# Fitting a nanobody to a CARDB domain-containing protein

One arginine stands out at this site, the only charged side chain in a patch rich in threonine, valine and alanine. It belongs to our target, a CARDB domain-containing protein, and our binder is a nanobody. Every structure and binding outcome here comes from computation, not measurement.

The target: MGFICKQSNPSATTLTTLYTVPAVTETVVSTFTVCNRSATPTSFRIAIRPAGAAISNEHYLYYDVAIAGNDTFAATIGATLSTTDVVSVYATLATLTFQLFGQENAT

The starting nanobody: QVQLVESGGGLVQAGGSLRLSCAASGSSVKDNDMGWYRQAPGKQRELVAAINKDGRIKYADSVKGRFTLSRDNAKNTVYLQMNSLKPEDTAVYYCNVIESNEYWGQGTQVTVSS

A model of the two together, with the target as the first chain:
Amino acid sequence: MGFICKQSNPSATTLTTLYTVPAVTETVVSTFTVCNRSATPTSFRIAIRPAGAAISNEHYLYYDVAIAGNDTFAATIGATLSTTDVVSVYATLATLTFQLFGQENAT
Amino acid sequence: QVQLVESGGGLVQAGGSLRLSCAASGSSVKDNDMGWYRQAPGKQRELVAAINKDGRIKYADSVKGRFTLSRDNAKNTVYLQMNSLKPEDTAVYYCNVIESNEYWGQGTQVTVSS
Repeated sequence: MGFICKQSNPSATTLTTLYTVPAVTETVVSTFTVCNRSATPTSFRIAIRPAGAAISNEHYLYYDVAIAGNDTFAATIGATLSTTDVVSVYATLATLTFQLFGQENAT
Repeated sequence: QVQLVESGGGLVQAGGSLRLSCAASGSSVKDNDMGWYRQAPGKQRELVAAINKDGRIKYADSVKGRFTLSRDNAKNTVYLQMNSLKPEDTAVYYCNVIESNEYWGQGTQVTVSS
């Protein structure tokens, strides 16, 4: 059992793995944050891909959500993930920092 | 960079058995979380079985009791023993390091005829 924090600064328009649930593990994601480090408004996506399956529209939790310059988005959602599930992130401009907070439980 | 080569697939009658092998190089299977996955035509890839660094194993419900994952650290290889095979098990089978989900090998075809 352990608390986790995962961070990523993805390249523009590049779907990027933020976190993969380890083997024999279940994860509760408590919070996502997205920080826009630039004065330029942009947008982001966050997806949960079961067992790392190729990206598909039903995986998106957030799709091209607007974020103002120098602003931070935060969501506390309680997402429950199973072994090998992947959290992927996408930024329209390479100016966003994604963070994931949660807890891993061995099963 | 880890290299993984799957083998052992083939054509088998329902109720039969196959043993799949995943030979690794460039990293140790003992130091990584390893998974067996499968993908049937027109379906998304799904997890079949996973083993963590401590040797604990979890199986998908659909294969539990029929498939057995094992690891041979000396040969740097993971295996999937598949017993009581059903036509629904027909798929390309892949092994991977669980955290390396962006790169996949060719896999090994398993075809179960009725």

We number each chain sequentially, without an antibody numbering scheme. Each mutant is built on, and compared with, the best so far, which we call the working design.

## 1. Positions 33, 56 and 98

We begin with methionine in place of Asp33, isoleucine in place of Arg56 and leucine in place of Ile98. Asp33, in CDR1, rests on the target's Ala23 and hydrogen-bonds to its backbone. Arg56, in CDR2, touches target Val24 and bonds to the Thr107 backbone, while Ile98, in CDR3, lies against Ala23 and Thr84.

This mutant underperforms badly in silico, and no reliable pose emerges. Losing polar anchors may be the cost, since methionine and isoleucine side chains cannot replace those bonds.

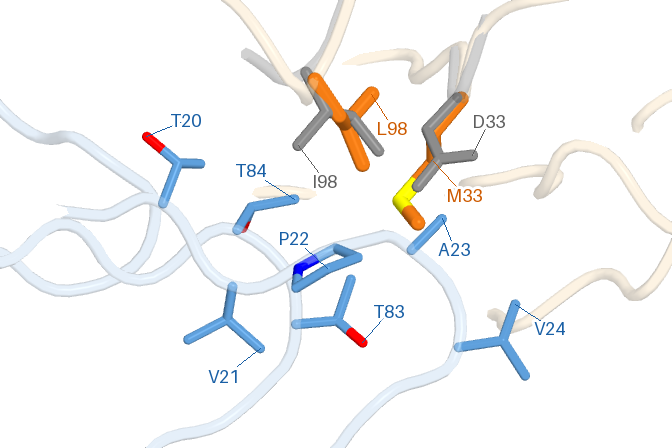
Leu98 and Met33 overlaid on the earlier pose near target Ala23 and Thr84, with old side chains gray, new ones orange and target residues blue. The close-ups each come from a single predicted structure, whose polar contacts are dashed; the text counts only contacts that most of the models share.

## 2. Positions 100, 101 and 102

In CDR3, we put glycine in place of Ser100, aspartate in place of Asn101 and alanine in place of Glu102. The serine has no steady contact, the asparagine bonds to target Thr20 and touches Val86, and the glutamate grazes Thr17.

The mutant outperforms the start by a wide margin in silico and becomes the working design.

Asp101 forms a salt bridge with the target's arginine, Arg49, bonds to Thr17 and still touches Val86. Gly100 makes a backbone hydrogen bond to Thr20, and Ala102 sits on Thr84. The pose shifts, bringing binder Lys58 to Thr107 and Ile98 to Thr20, while binder Gln44, Leu47 and Asn52 lose their contacts. Charge pairing and a slimmer loop plausibly help, but we cannot divide the credit.

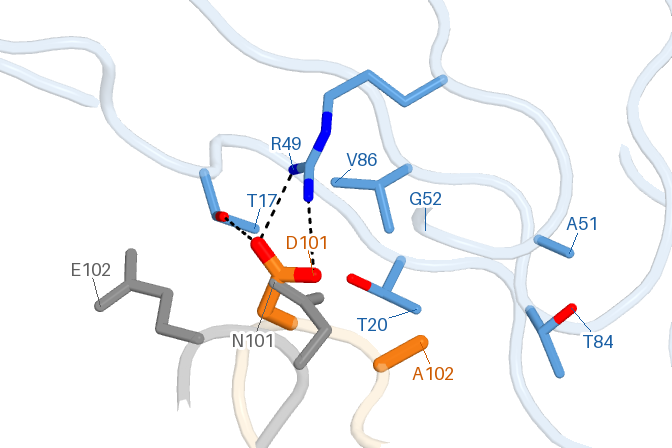
Asp101 and Ala102 with target Thr17, Arg49, Thr84 and Val86.

## 3. Positions 50, 98 and 100

Next come methionine in place of Ala50, leucine in place of Ile98 and threonine in place of Gly100. Ala50, in CDR2, brushes target Ala23 and Val24. Ile98 now lies across Thr20, Pro22 and Thr84, and Gly100 bonds to Thr20.

In silico, the result underperforms severely, with no convincing pose. Added bulk or altered branching may spoil a close fit.

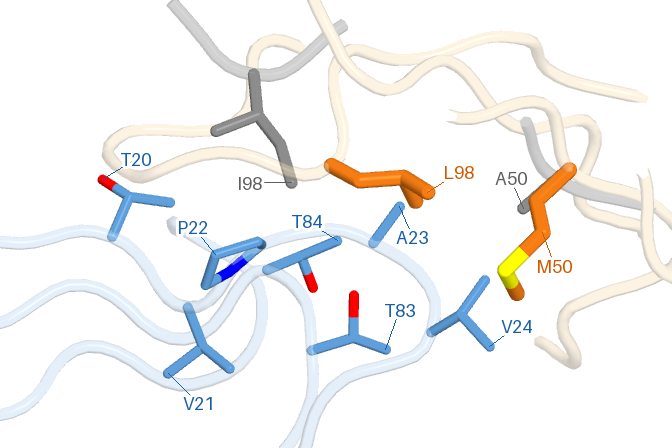
Leu98 and Met50 overlaid on the earlier pose near target Pro22, Ala23 and Thr84.

## 4. Positions 100, 101 and 102

We try tyrosine in place of Gly100, threonine in place of Asp101 and leucine in place of Ala102. The old residues hold target Thr20, Arg49 and Thr84, respectively.

The mutant heavily underperforms in silico and finds no dependable pose. Threonine cannot form the salt bridge, and its larger neighbors may crowd the loop.

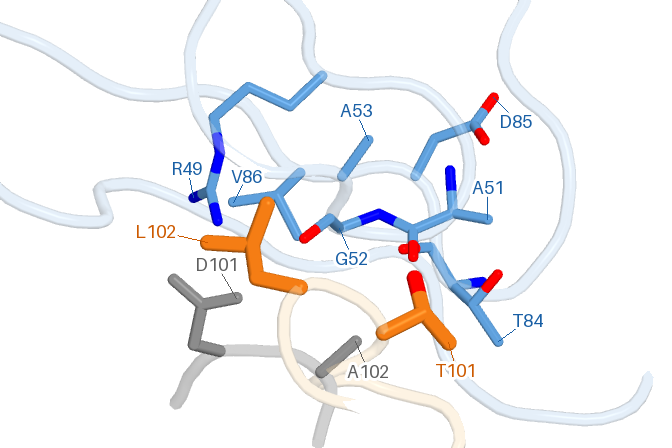
Thr101 and Leu102 overlaid on the earlier pose near target Arg49, Thr84 and Val86.

## 5. Positions 33, 51 and 102

Here we have arginine in place of Asp33, leucine in place of Ile51 and serine in place of Ala102. Asp33 bonds to target Ala23, Ile51 has no steady contact, and Ala102 touches Thr84.

It underperforms in silico by a long way, leaving the pose uncertain. Arginine's length and opposite charge probably suit the backbone contact at Ala23 poorly.

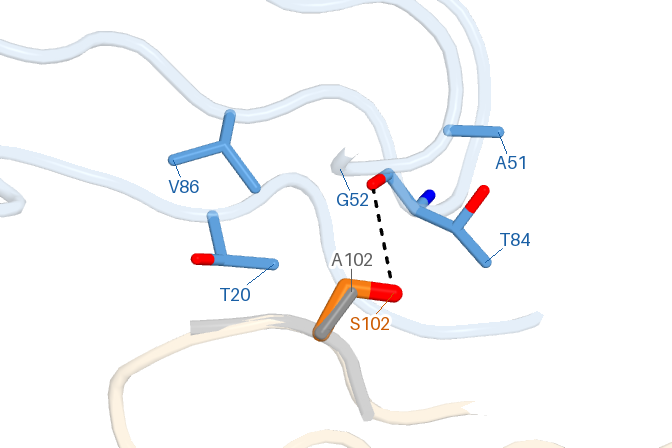
Ser102 with target Thr20, Thr84 and Val86.

## 6. Positions 33, 50 and 100

Now take glycine in place of both Asp33 and Ala50, which meet the target's Ala23 loop, and isoleucine in place of Gly100, beside Thr20.

This combination underperforms sharply in silico, without a trustworthy pose. The glycines remove side chains facing the loop and may also loosen the binder's own structure.

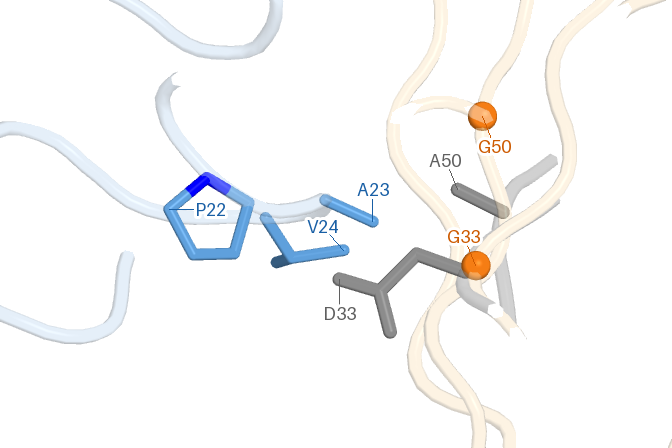
Gly33 and Gly50 with target Pro22, Ala23 and Val24.

## 7. Positions 34, 52 and 53

This mutant has alanine in place of Met34 in CDR1, with arginine in place of Asn52 and serine in place of Lys53 in CDR2. None of the old residues steadily touches the target.

It outperforms the working design in silico, and we carry all three mutations forward. Only Arg52 gains a contact, lying against target Val24. Its long hydrocarbon stem may cover the valine, though the other mutations could contribute indirectly.

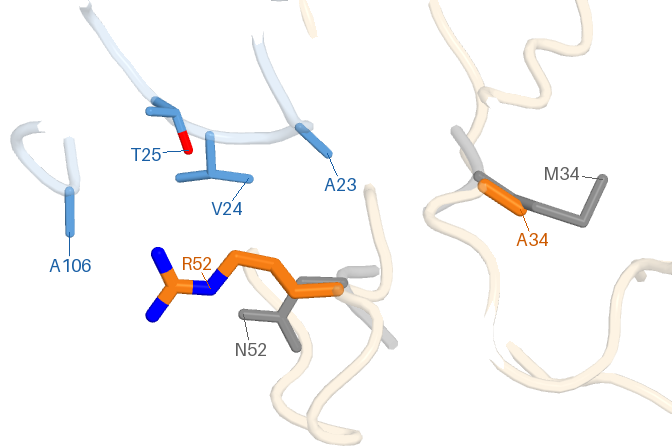
Arg52 and Ala34, shown with target Ala23, Val24 and Thr25.

## 8. Positions 99, 100 and 102

Back in CDR3, we put lysine in place of Glu99, tyrosine in place of Gly100 and aspartate in place of Ala102. Glu99 lacks a steady contact, while the others meet target Thr20 and Thr84.

The mutant greatly underperforms in silico, and its placement is unresolved. Tyrosine may be too large, and aspartate would press a charge against an uncharged surface.

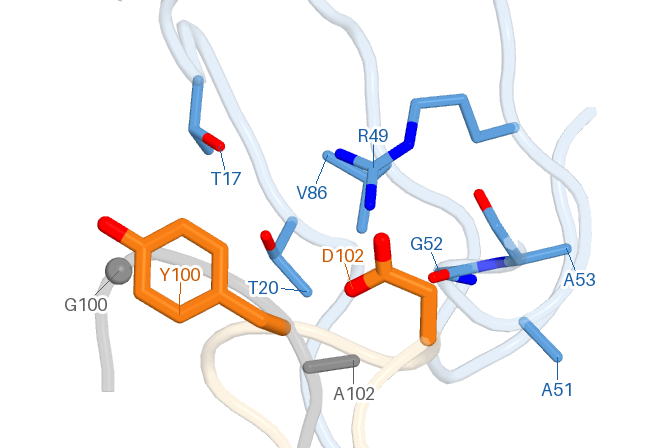
Asp102 and Tyr100 overlaid on the earlier pose near target Thr20, Ala51 and Val86.

## 9. Positions 52, 100 and 102

Consider asparagine in place of Arg52, which covers target Val24, along with tyrosine in place of Gly100 and aspartate in place of Ala102, at Thr20 and Thr84.

Again the design underperforms drastically in silico, with no credible pose. Suspicion falls on the Tyr100 and Asp102 pair shared with the previous mutant.

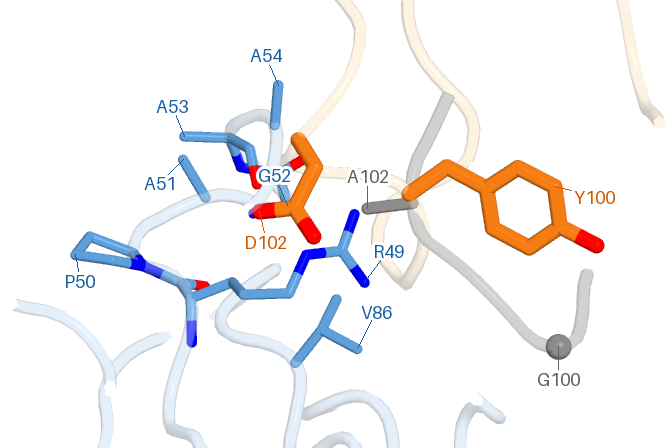
Asp102 and Tyr100 overlaid on the earlier pose near target Arg49, Ala51 and Val86.

## 10. Positions 52, 100 and 102

At the same contacts, we try asparagine in place of Arg52, valine in place of Gly100 and asparagine in place of Ala102.

This one underperforms in silico, though less steeply. Val100 keeps the backbone bond to target Thr20, so that bond does not require glycine. Asn102 touches Thr20, Thr84 and Val86 and bonds to the Ala51 and Thr84 backbones, and binder Arg56 gains contacts too. But Asn52 only skims Ala23, and Asp101 loses Arg49 and Val86. The gains apparently cannot repay those losses.

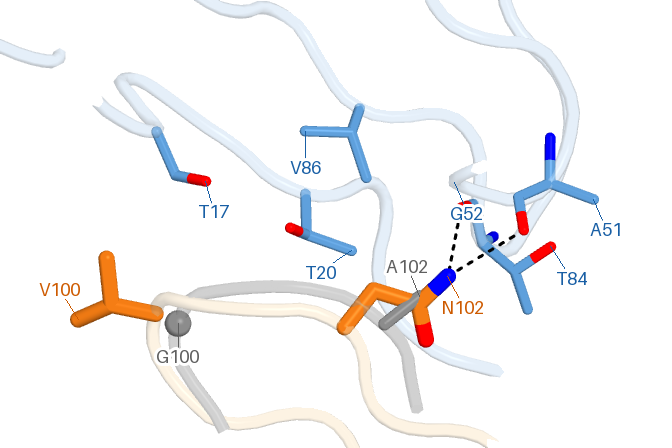
Asn102 and Val100 with target Thr20, Ala51, Thr84 and Val86.

## 11. Positions 52, 58 and 102

We put lysine in place of Arg52, leucine in place of Lys58 and leucine in place of Ala102. Arg52 and Lys58 both touch target Val24, Lys58 also bonds to the Thr107 backbone, and Ala102 rests on Thr84.

In silico, it underperforms by a large margin. Lys52 trades Val24 for bonds to Ala23 and Thr25, while Leu58 keeps Val24 but drops Thr107. Leu102 spreads onto Val86, and Asp101 again loses both Val86 and Arg49. A bigger residue at 102 may displace the neighboring aspartate.

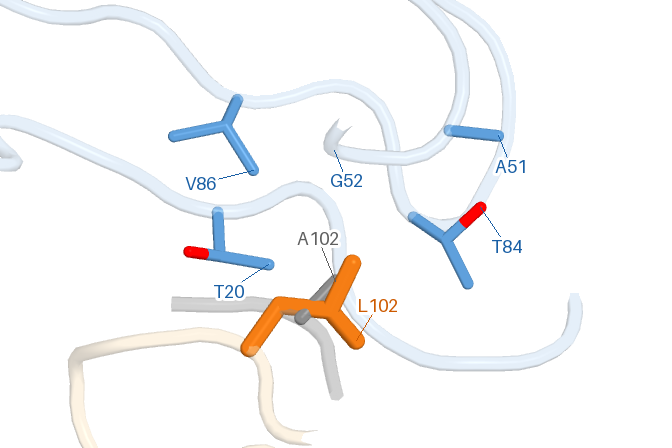
Leu102 with target Thr20, Thr84 and Val86.

## 12. Positions 33, 52 and 101

Next we have proline in place of Asp33, glutamate in place of Arg52 and serine in place of Asp101. The originals engage target Ala23, Val24 and Arg49, respectively.

The mutant underperforms markedly in silico and yields no firm pose. Removing both the Ala23 bond and the salt bridge is a likely reason.

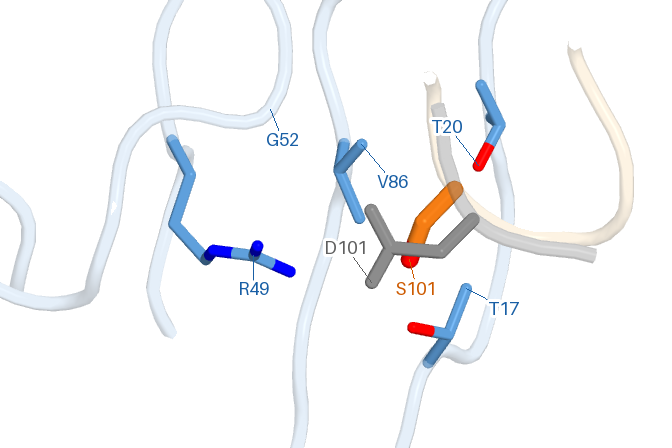
Ser101 overlaid on the earlier pose near target Thr17, Arg49 and Val86.

## 13. Positions 52, 98 and 102

Here it is tyrosine in place of Arg52, methionine in place of Ile98 and isoleucine in place of Ala102. Arg52 touches target Val24, Ile98 spans Thr20, Pro22 and Thr84, and Ala102 shares Thr84.

This design underperforms badly in silico, its pose in doubt. All the new side chains can make nonpolar contacts, so shape may matter more than greasiness.

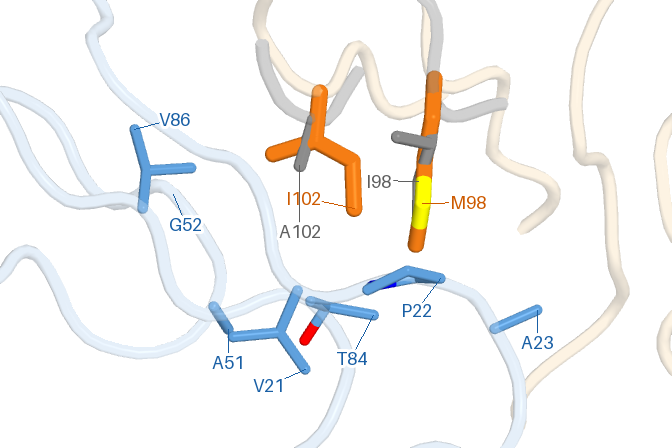
Met98 and Ile102 with target Pro22, Ala23, Thr84 and Val86.

## 14. Positions 56 and 99

We try methionine in place of Arg56 and lysine in place of Glu99. In the working design, neither old residue has a steady target contact.

The pair outperforms in silico, giving us a new working design. Met56 settles against target Val24, a natural partner for a flexible nonpolar side chain. Lys99 makes no steady contact, so contacts cannot explain any part it plays.

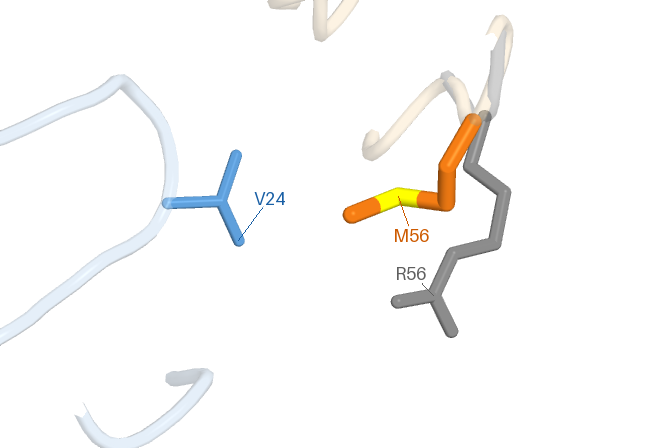
Met56 with target Val24.

## 15. Positions 96, 100 and 101

Now we put methionine in place of Asn96, leucine in place of Gly100 and proline in place of Asp101. Asn96, at the base of CDR3, grazes target Thr84, Gly100 bonds to Thr20, and Asp101 holds Thr17, Arg49 and Val86.

The mutant severely underperforms in silico, with no reliable pose. Proline removes the charge and constrains the backbone, probably disrupting the loop's fit.

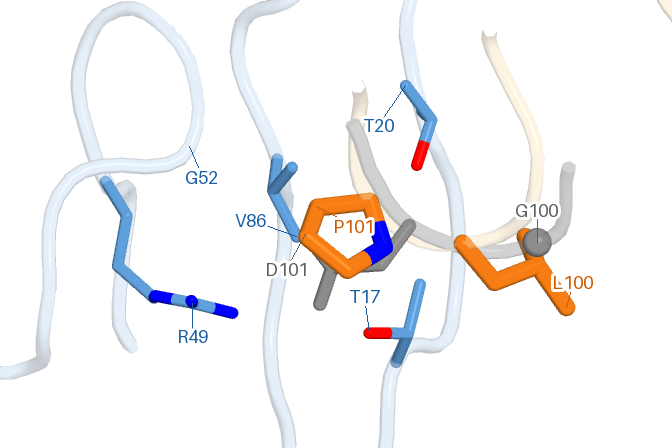
Pro101 and Leu100 with target Thr17, Thr20 and Arg49.

## 16. Positions 50, 58 and 96

This mutant carries phenylalanine in place of both Ala50 and Lys58, and histidine in place of Asn96. Ala50 brushes target Ala23 and Val24, Lys58 holds Val24 and Thr107, and Asn96 skims Thr84.

It underperforms heavily in silico, and no clear pose appears. The rings may crowd the surface, and phenylalanine cannot supply lysine's hydrogen bond.

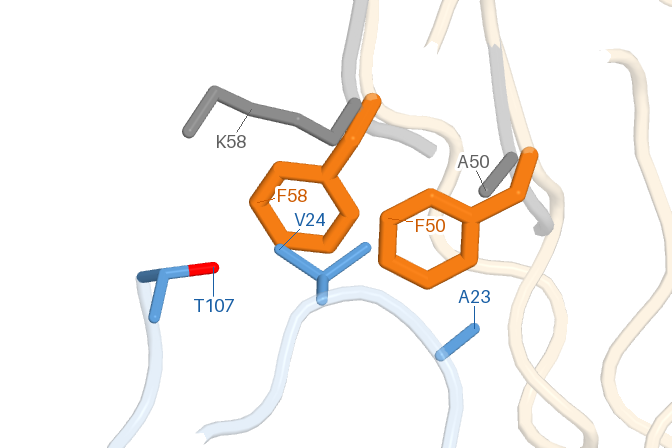
Phe58 and Phe50 overlaid on the earlier pose near target Ala23, Val24 and Thr107.

## What this target wants

Our best design is mutant 14, which combines its own mutations with those of mutants 2 and 7. It far outperforms the start in silico, with a confidently predicted interface.

Its sequence: QVQLVESGGGLVQAGGSLRLSCAASGSSVKDNDAGWYRQAPGKQRELVAAIRSDGMIKYADSVKGRFTLSRDNAKNTVYLQMNSLKPEDTAVYYCNVIKGDAYWGQGTQVTVSS

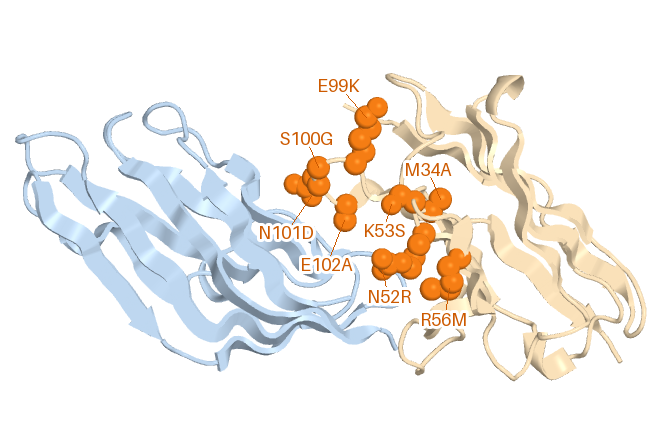
The final complex, with the target pale blue, the binder pale orange and side chains that differ from the start as orange spheres.

The predictions favor a compact CDR3 that presents Asp101 to the target's Arg49, Thr17 and Val86. Small neighbors suit it, with Gly100 bonding to Thr20 and Ala102 resting on Thr84. The binder's branched Ile98 covers Thr20, Pro22 and Thr84, while framework Trp104 touches Thr84 and bonds to the Ala51 backbone.

Around the target's Val24, they favor long, flexible side chains: the binder's Arg52, Met56 and Lys58. Hydrogen bonds to the target backbone complete the fit, from Asp33 and Arg52 to Ala23 and from Lys58 to Thr107.

They disfavor bulk at binder positions 50, 100 and 102, and replacing Asp33, Lys58, Ile98 or Asp101. Because mutations always come in groups, these preferences remain inferences, and the best supported is to keep the aspartate within reach of the target's arginine.